# Fitting a helical minibinder to a polyprenyl synthetase

A helical surface that mixes hydrocarbon side chains with charged ones poses a chemical problem: a binder must cover the nonpolar patches without stranding polar groups away from water. Here the surface belongs to a Xanthomonadaceae polyprenyl synthetase, possibly one domain of it, and the partner is a 72-residue minibinder. All structures and binding outcomes here are computed predictions, not experimental measurements.

Target sequence: MDIEALLGAALREAGYGQDAIGSAMPRILRILEAEDVRIEMGRDLSRKEREYVRLQLELGLSVREVVAGLKSR

Starting binder: SKKKKGKVKLTAKKKAEIAEVVAKLNAYNLRKYKKNYDNASDEEKKEIKKFIRKGRKQMLEEIIERLEEDNQ

Computed backbone of the complex, before any changes:
Amino acid sequence: MDIEALLGAALREAGYGQDAIGSAMPRILRILEAEDVRIEMGRDLSRKEREYVRLQLELGLSVREVVAGLKSR
Amino acid sequence: SKKKKGKVKLTAKKKAEIAEVVAKLNAYNLRKYKKNYDNASDEEKKEIKKFIRKGRKQMLEEIIERLEEDNQ
């Protein structure tokens, strides 16, 4: 499934222009990546863990790398 | 004239359309758990559904927040 394409189509239906979608999409995908981390961990994350996840994703680490970091703590 | 609104609230229509996208992602996430879900007890299935639903709510809130910040 192409999540980016689904999100883009829905945002277009909501009235967003292509430039606005392109500007917002990286941040939205990061929110989805944070959810992927939570799912892979199999439990809710604490406030400190969620902040760690956000910062690591902002630095460009992959979901897999962030999960490995959380599991090694 | 010298005050500028920092945020523009999304309309209920736009929020509903975004919620529909997040609901599709939620269904996708449940399929991602398909093997574990199909083999899970009824109690485990309830826990998996609750876990996925909570993530759906959190994602929707964050996406709306980001769009309201970037909607100008």
């Amino acid at each position: 499934m192409d999540i980016e394409a689904l999100l883009g189509a829905a945002l277009r239906e909501a009235g967003y222009g292509q430039d606005a979608i392109g500007s917002a999409m990286p941040r939205i995908l990061r929110i989805l990546e944070a959810e992927d981390v939570r799912i892979e961990m199999g439990r809710d994350l604490s406030r400190k863990e969620r902040e760690y996840v956000r910062l690591q994703l902002e630095l460009g680490l992959s979901v897999r790398e962030v999960v490995a970091g959380l599991k090694s703590r | 004239s010298k005050k500028k609104k920092g945020k523009v609230k999304l309309t209920a229509k736009k929020k509903a359309e975004i919620a529909e996208v997040v609901a599709k992602l939620n269904a996708y996430n449940l399929r991602k758990y398909k093997k574990n879900y199909d083999n899970a007890s009824d109690e485990e299935k309830k826990e998996i559904k609750k876990f996925i639903r909570k993530g759906r709510k959190q994602m929707l809130e964050e996406i709306i927040e980001r769009l309201e910040e970037d909607n100008q």

Each mutant is made from, and compared with, the template, meaning the best design so far. Residues belong to the binder unless marked as the target's.

## E17L + L25Y

In the first helix, E17 touches target A14 and hydrogen-bonds to its backbone, while L25 lies against target I3 and L32. The double mutant scores far above the start and becomes the template. L17 covers target E13 and A14. Y25 keeps the leucine's contacts and adds a hydrogen bond to target D36, plausibly suiting a spot where nonpolar surface meets a carboxylate. Either mutation could contribute.

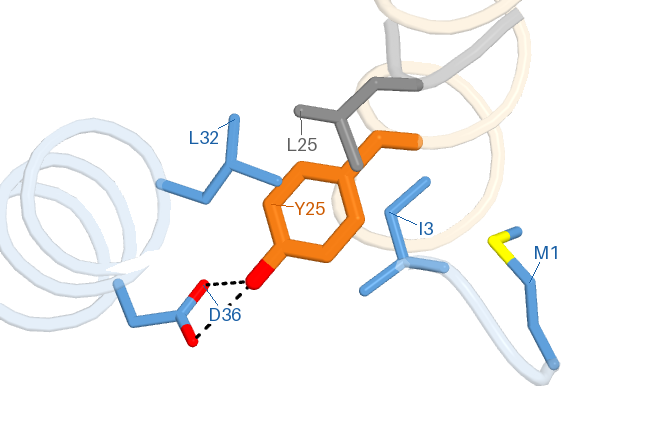
L25Y (old side chain gray, new orange) beside target M1, I3, L32 and D36 (blue). Throughout, dashed lines are the polar contacts of just the one model drawn; the text goes by what most predictions agree on, which may be fewer bonds.

## F51I + D70A

F51, in the second helix, rests on target R38, I39, G42 and R43, and loop residue D70 forms a salt bridge with target R27. The calculation disfavors the pair. I51 retains a backbone hydrogen bond to target R38 but packs against only target G42 and R43, while A70 trades the bridge for contact with target A20. Both losses may matter.

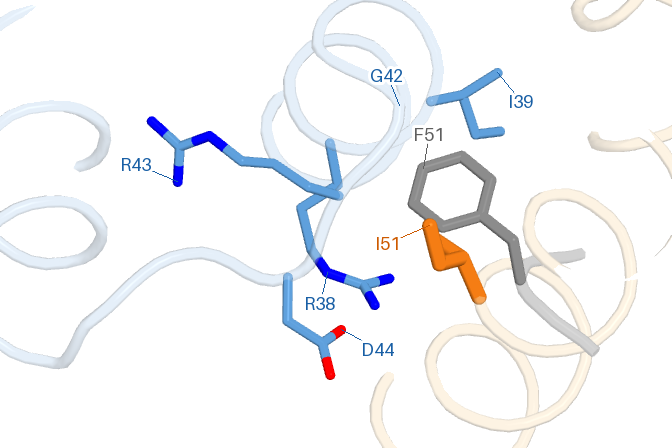
F51I beside target R38, I39, G42 and R43.

## L17F

L17 lies over target E13 and A14. Phenylalanine here scores below the template. The ring meets target A10 and E13 but leaves target A14, suggesting that leucine fits this helical surface more closely.

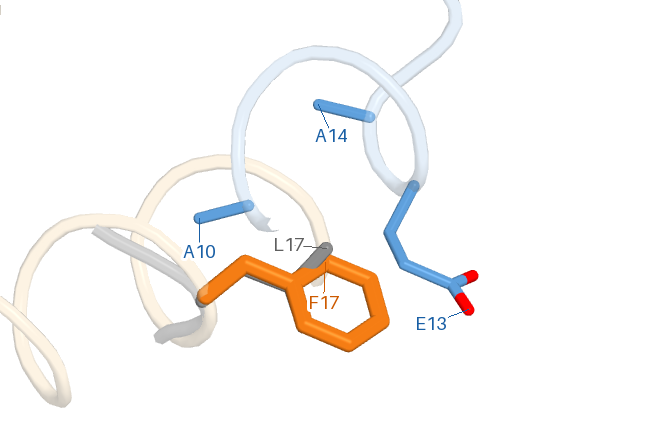
L17F near target A10, E13 and A14.

## L10F + I63V

Loop residue L10 grazes target Y16, and I63, in the second helix, contacts target I28 and I31. This mutant is disfavored. F10 finds no stable partner, V63 keeps both neighbors, and the D70 salt bridge disappears. Valine may fill the space less completely, though its effect is not isolated.

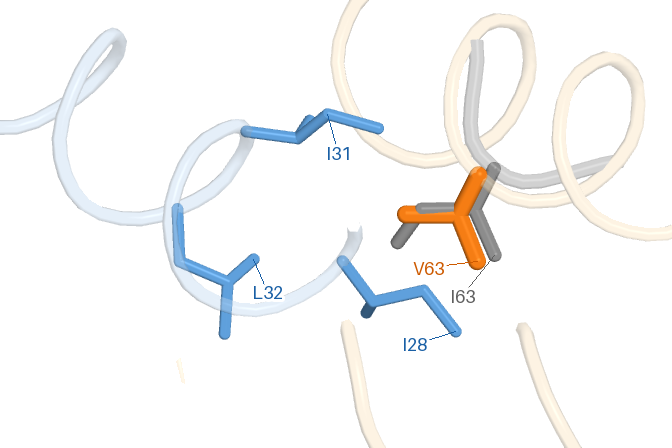
I63V with target I28, I31 and L32.

## Y25H + Y33F

Both of these first-helix tyrosines make hydrogen bonds, Y25 to target D36 and Y33 to the backbone of target I39. Replacing them puts the mutant below the template. H25 preserves its bond and packing, whereas F33 keeps only its packing. The smaller ring at 25 or the missing hydroxyl at 33 could be responsible.

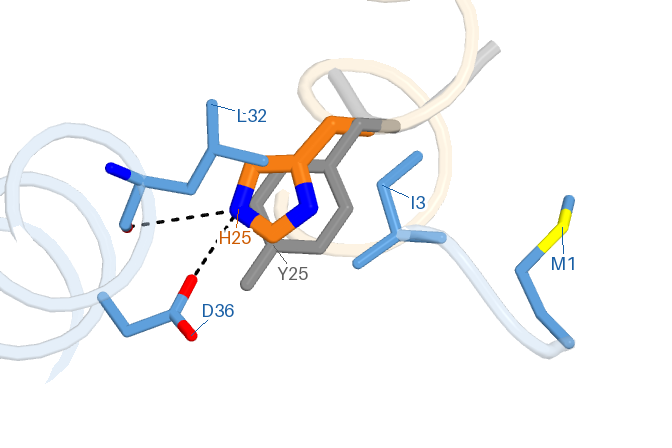
Y25H beside target I3, L32 and D36.

## F51V

F51 spans target R38, I39, G42 and R43, where a helix gives way to a loop. Valine scores far below the template. No reliable bound arrangement emerges, so its contacts cannot be read, but a short, branched side chain probably cannot replace the ring's broad surface.

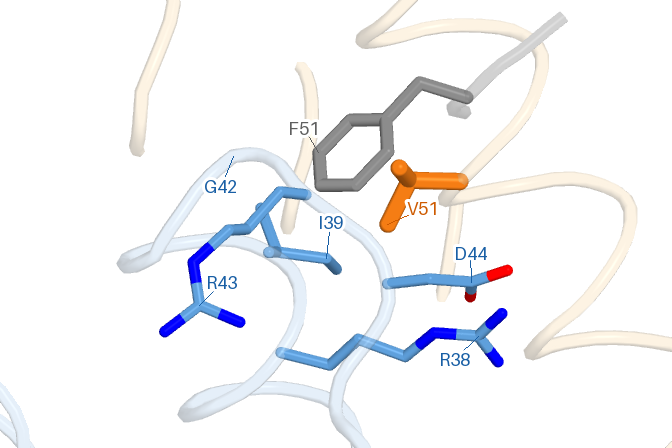
F51V near target R38, I39, G42 and R43.

## Y33M

Y33 leans on target I39 and bonds to its backbone. Methionine scores about level with the template, which is retained. M33 keeps the packing without the hydrogen bond, implying that this bond adds little here.

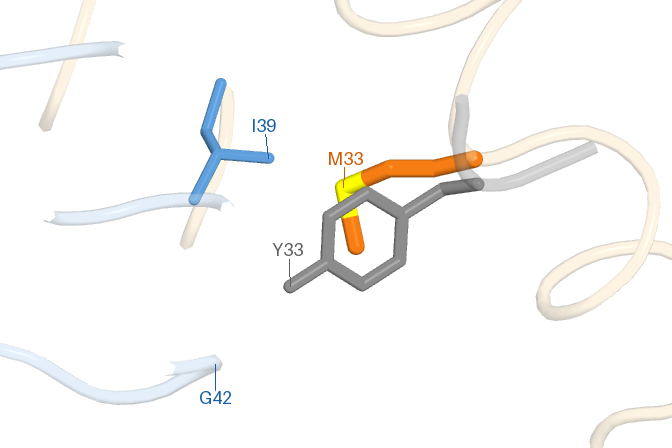
Y33M with target I39 and G42.

## Y25M + R66E

Y25 bonds to target D36, while R66, in the second helix, sits against the similarly charged target R27. The combination is strongly disfavored. M25 still touches target I3 and L32 but loses the hydrogen bond. E66 gains a salt bridge to target R27 as D70 loses its own, so the charge reversal may merely exchange one ion pair for another.

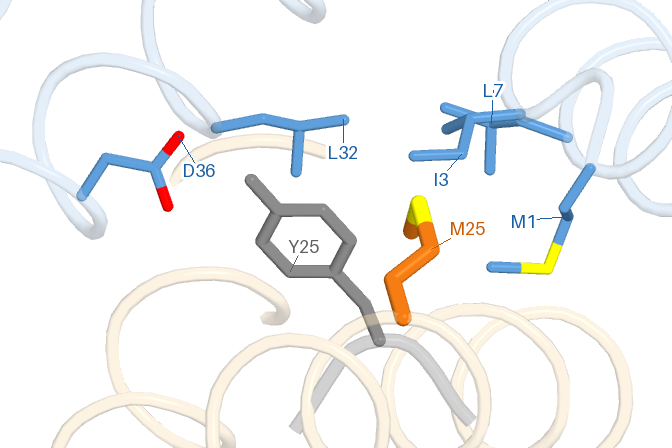
Y25M among target I3, L7, L32 and D36.

## K14Q

K14, in the first helix, rests against target A14. The calculation favors glutamine, and this mutant becomes the template. Q14 keeps the contact and adds a hydrogen bond to that alanine's backbone, the likely source of the gain. Farther along, K32 picks up contact with target I39.

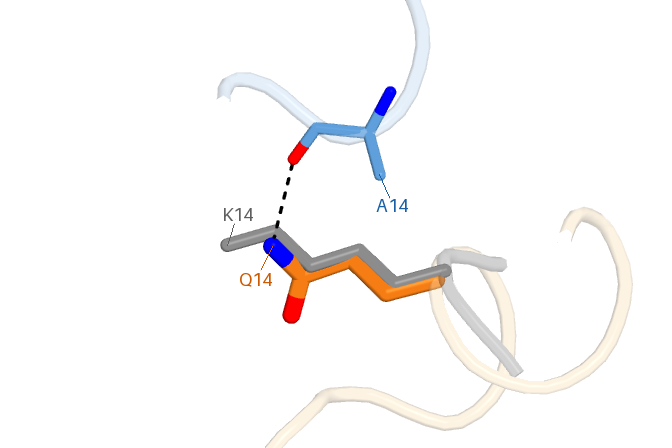
K14Q next to target A14.

## L17Y

L17 still covers target E13 and A14. With tyrosine, the design falls below the template. Like phenylalanine, Y17 reaches target A10 and E13 at the expense of target A14, reinforcing the inference that a ring fits poorly. K32 also loses its contacts with target I39 and E40.

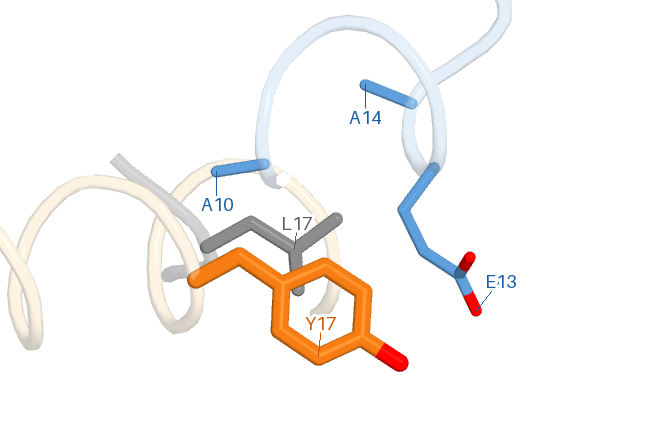
L17Y beside target A10, E13 and A14.

## Q14N

Q14 both touches target A14 and bonds to its backbone. Asparagine is disfavored. N14 keeps only the packing, presumably because its amide, one methylene shorter, cannot reach the backbone. L17 also slips off target A14.

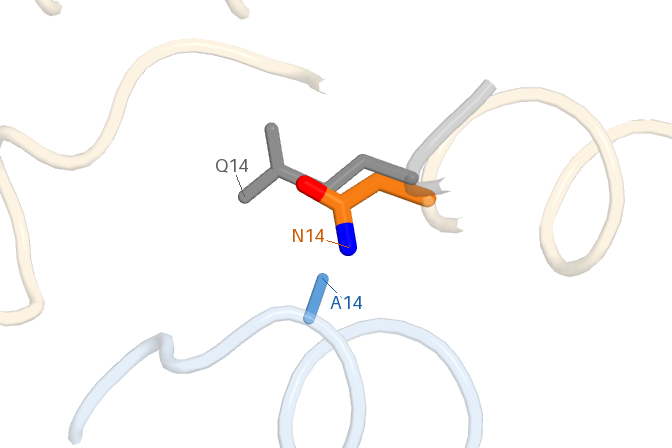
Q14N beside target A14.

## G55N + Q58W

In the second helix, G55 lightly brushes target E35 and R38, and Q58 just reaches the same arginine. The mutant scores far below the template. It cannot be placed on the target with confidence. Added bulk may prevent close approach, but there are no contacts to confirm this or to single out either mutation.

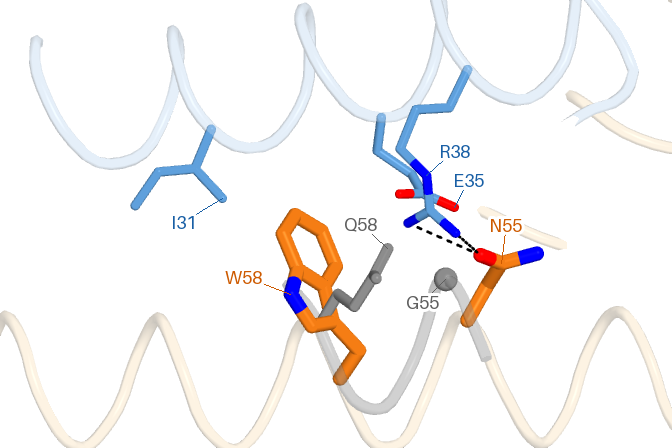
G55N + Q58W near target I31, E35 and R38.

## F51S

The F51 ring covers target R38, I39, G42 and R43. The calculation strongly disfavors serine. S51 keeps the backbone hydrogen bond to target R38 and adds another bond to that residue, but all the ring's packing vanishes. The new polar contact apparently cannot repay so much lost surface.

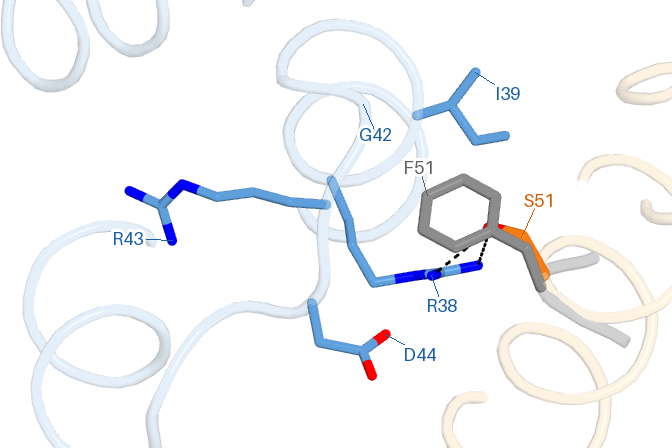
F51S with target R38, I39, G42 and R43.

## Y25F

Y25 contacts target I3 and L32 and offers its hydroxyl to target D36. Removing only that hydroxyl drops the design far below the template. F25 retains the packing and adds target E35, yet cannot make the hydrogen bond. This isolated change argues that a ring beside these acidic residues needs a donor.

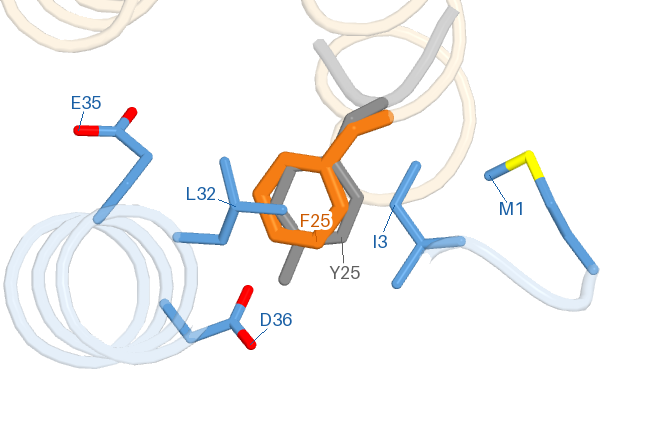
Y25F beside target I3, L32, E35 and D36.

## V21L + F51W

V21, in the first helix, touches target L6 and L7, while F51 covers the patch around target G42. Enlarging both is strongly disfavored. Each keeps its partners, and W51 adds a hydrogen bond to target D44. However, L17 leaves target E13 and A14, and I18 leaves target L11. Either larger residue might displace the first helix.

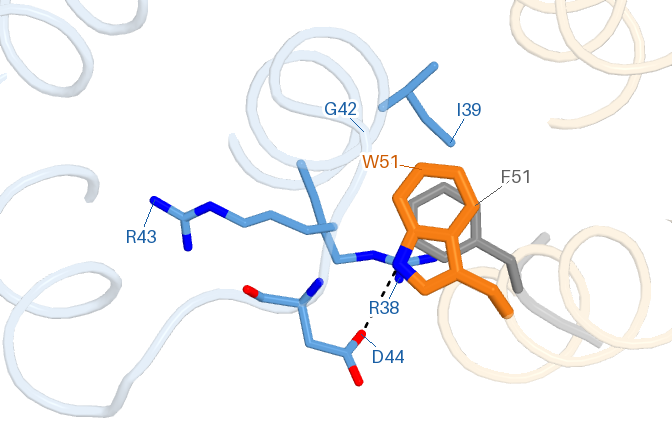
F51W among target R38, I39, G42, R43 and D44.

## K24E + Y25F

K24 makes only glancing contact with target M1 and L6, and its neighbor Y25 bonds to target D36. This pair scores far below the template. E24 remains peripheral, and F25 again lacks the hydrogen bond. Since Y25F alone carries a large penalty, it could account for the result.

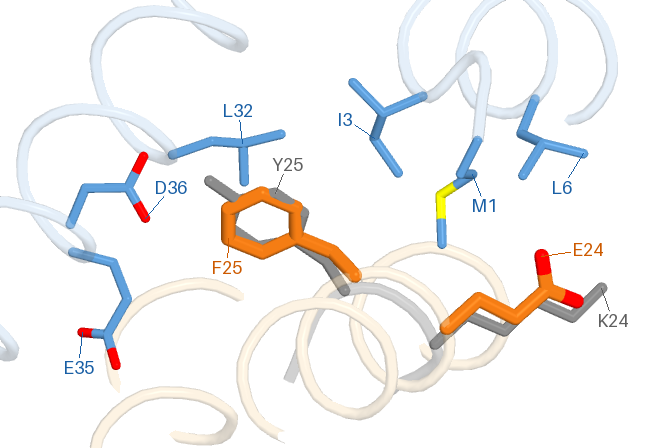
K24E + Y25F near target M1, L6, L32 and D36.

## K34Y + I52L

K34, in the loop between the helices, has no lasting target contact, and I52 skims target R38 and I39. The mutant scores above the template and replaces it. Y34 and L52 both settle against target I39, and Y33 gains a hydrogen bond to target D36, although K32 loses target I39 and E40. Fuller enclosure of the target isoleucine is a plausible reason, with credit unresolved between the mutations.

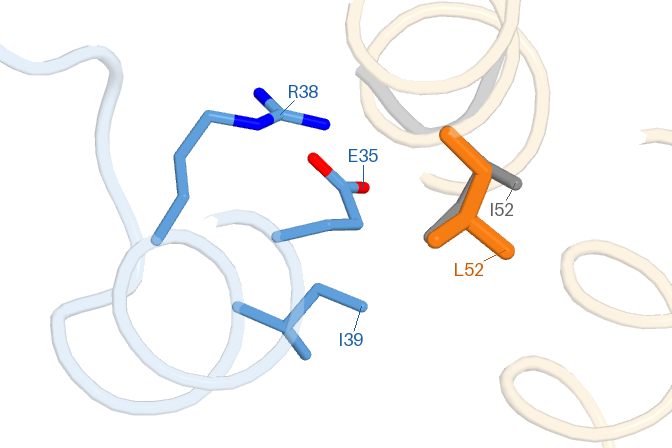
I52L beside target E35, R38 and I39.

## K14Q + E17L + L25Y + K34Y + I52L

The best design carries these five mutations and scores far above the start, with a confidently predicted interface.

Final binder: SKKKKGKVKLTAKQKALIAEVVAKYNAYNLRKYYKNYDNASDEEKKEIKKFLRKGRKQMLEEIIERLEEDNQ

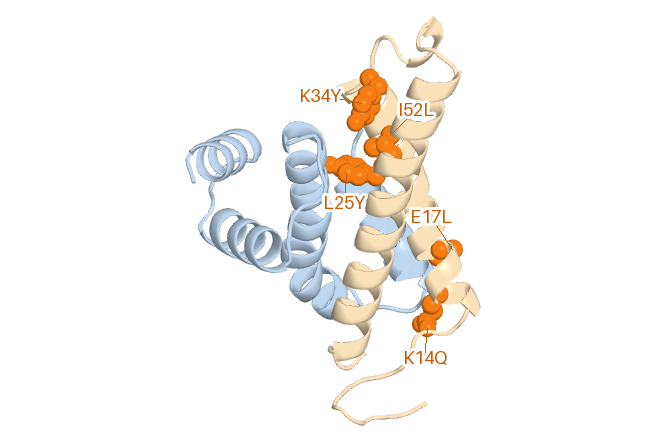
The final complex, with the target pale blue, the binder pale orange and side chains that differ from the start as orange spheres.

## What this target wants from a binder

The predictions most clearly favor tyrosine at 25, combining nonpolar packing with a hydrogen bond to target D36, and phenylalanine at 51, spread across target R38, I39, G42 and R43. Near target A14, they prefer a glutamine at 14, long enough to reach the backbone, and leucine at 17. Y34 and L52 are favored together around target I39, while position 33 tolerates methionine in an earlier template. Nonpolar I18, V21, M59, I63 and L67 line the rest of the modelled core, though none is varied alone.

The calculations argue against small residues at 51, aromatic rings at 17, a shorter amide at 14 and loss of the donor at 25. They also disfavor enlarging 55 and 58 together, or 21 and 51 together. An added hydrogen bond or salt bridge need not improve predicted binding when it comes at the cost of existing contacts.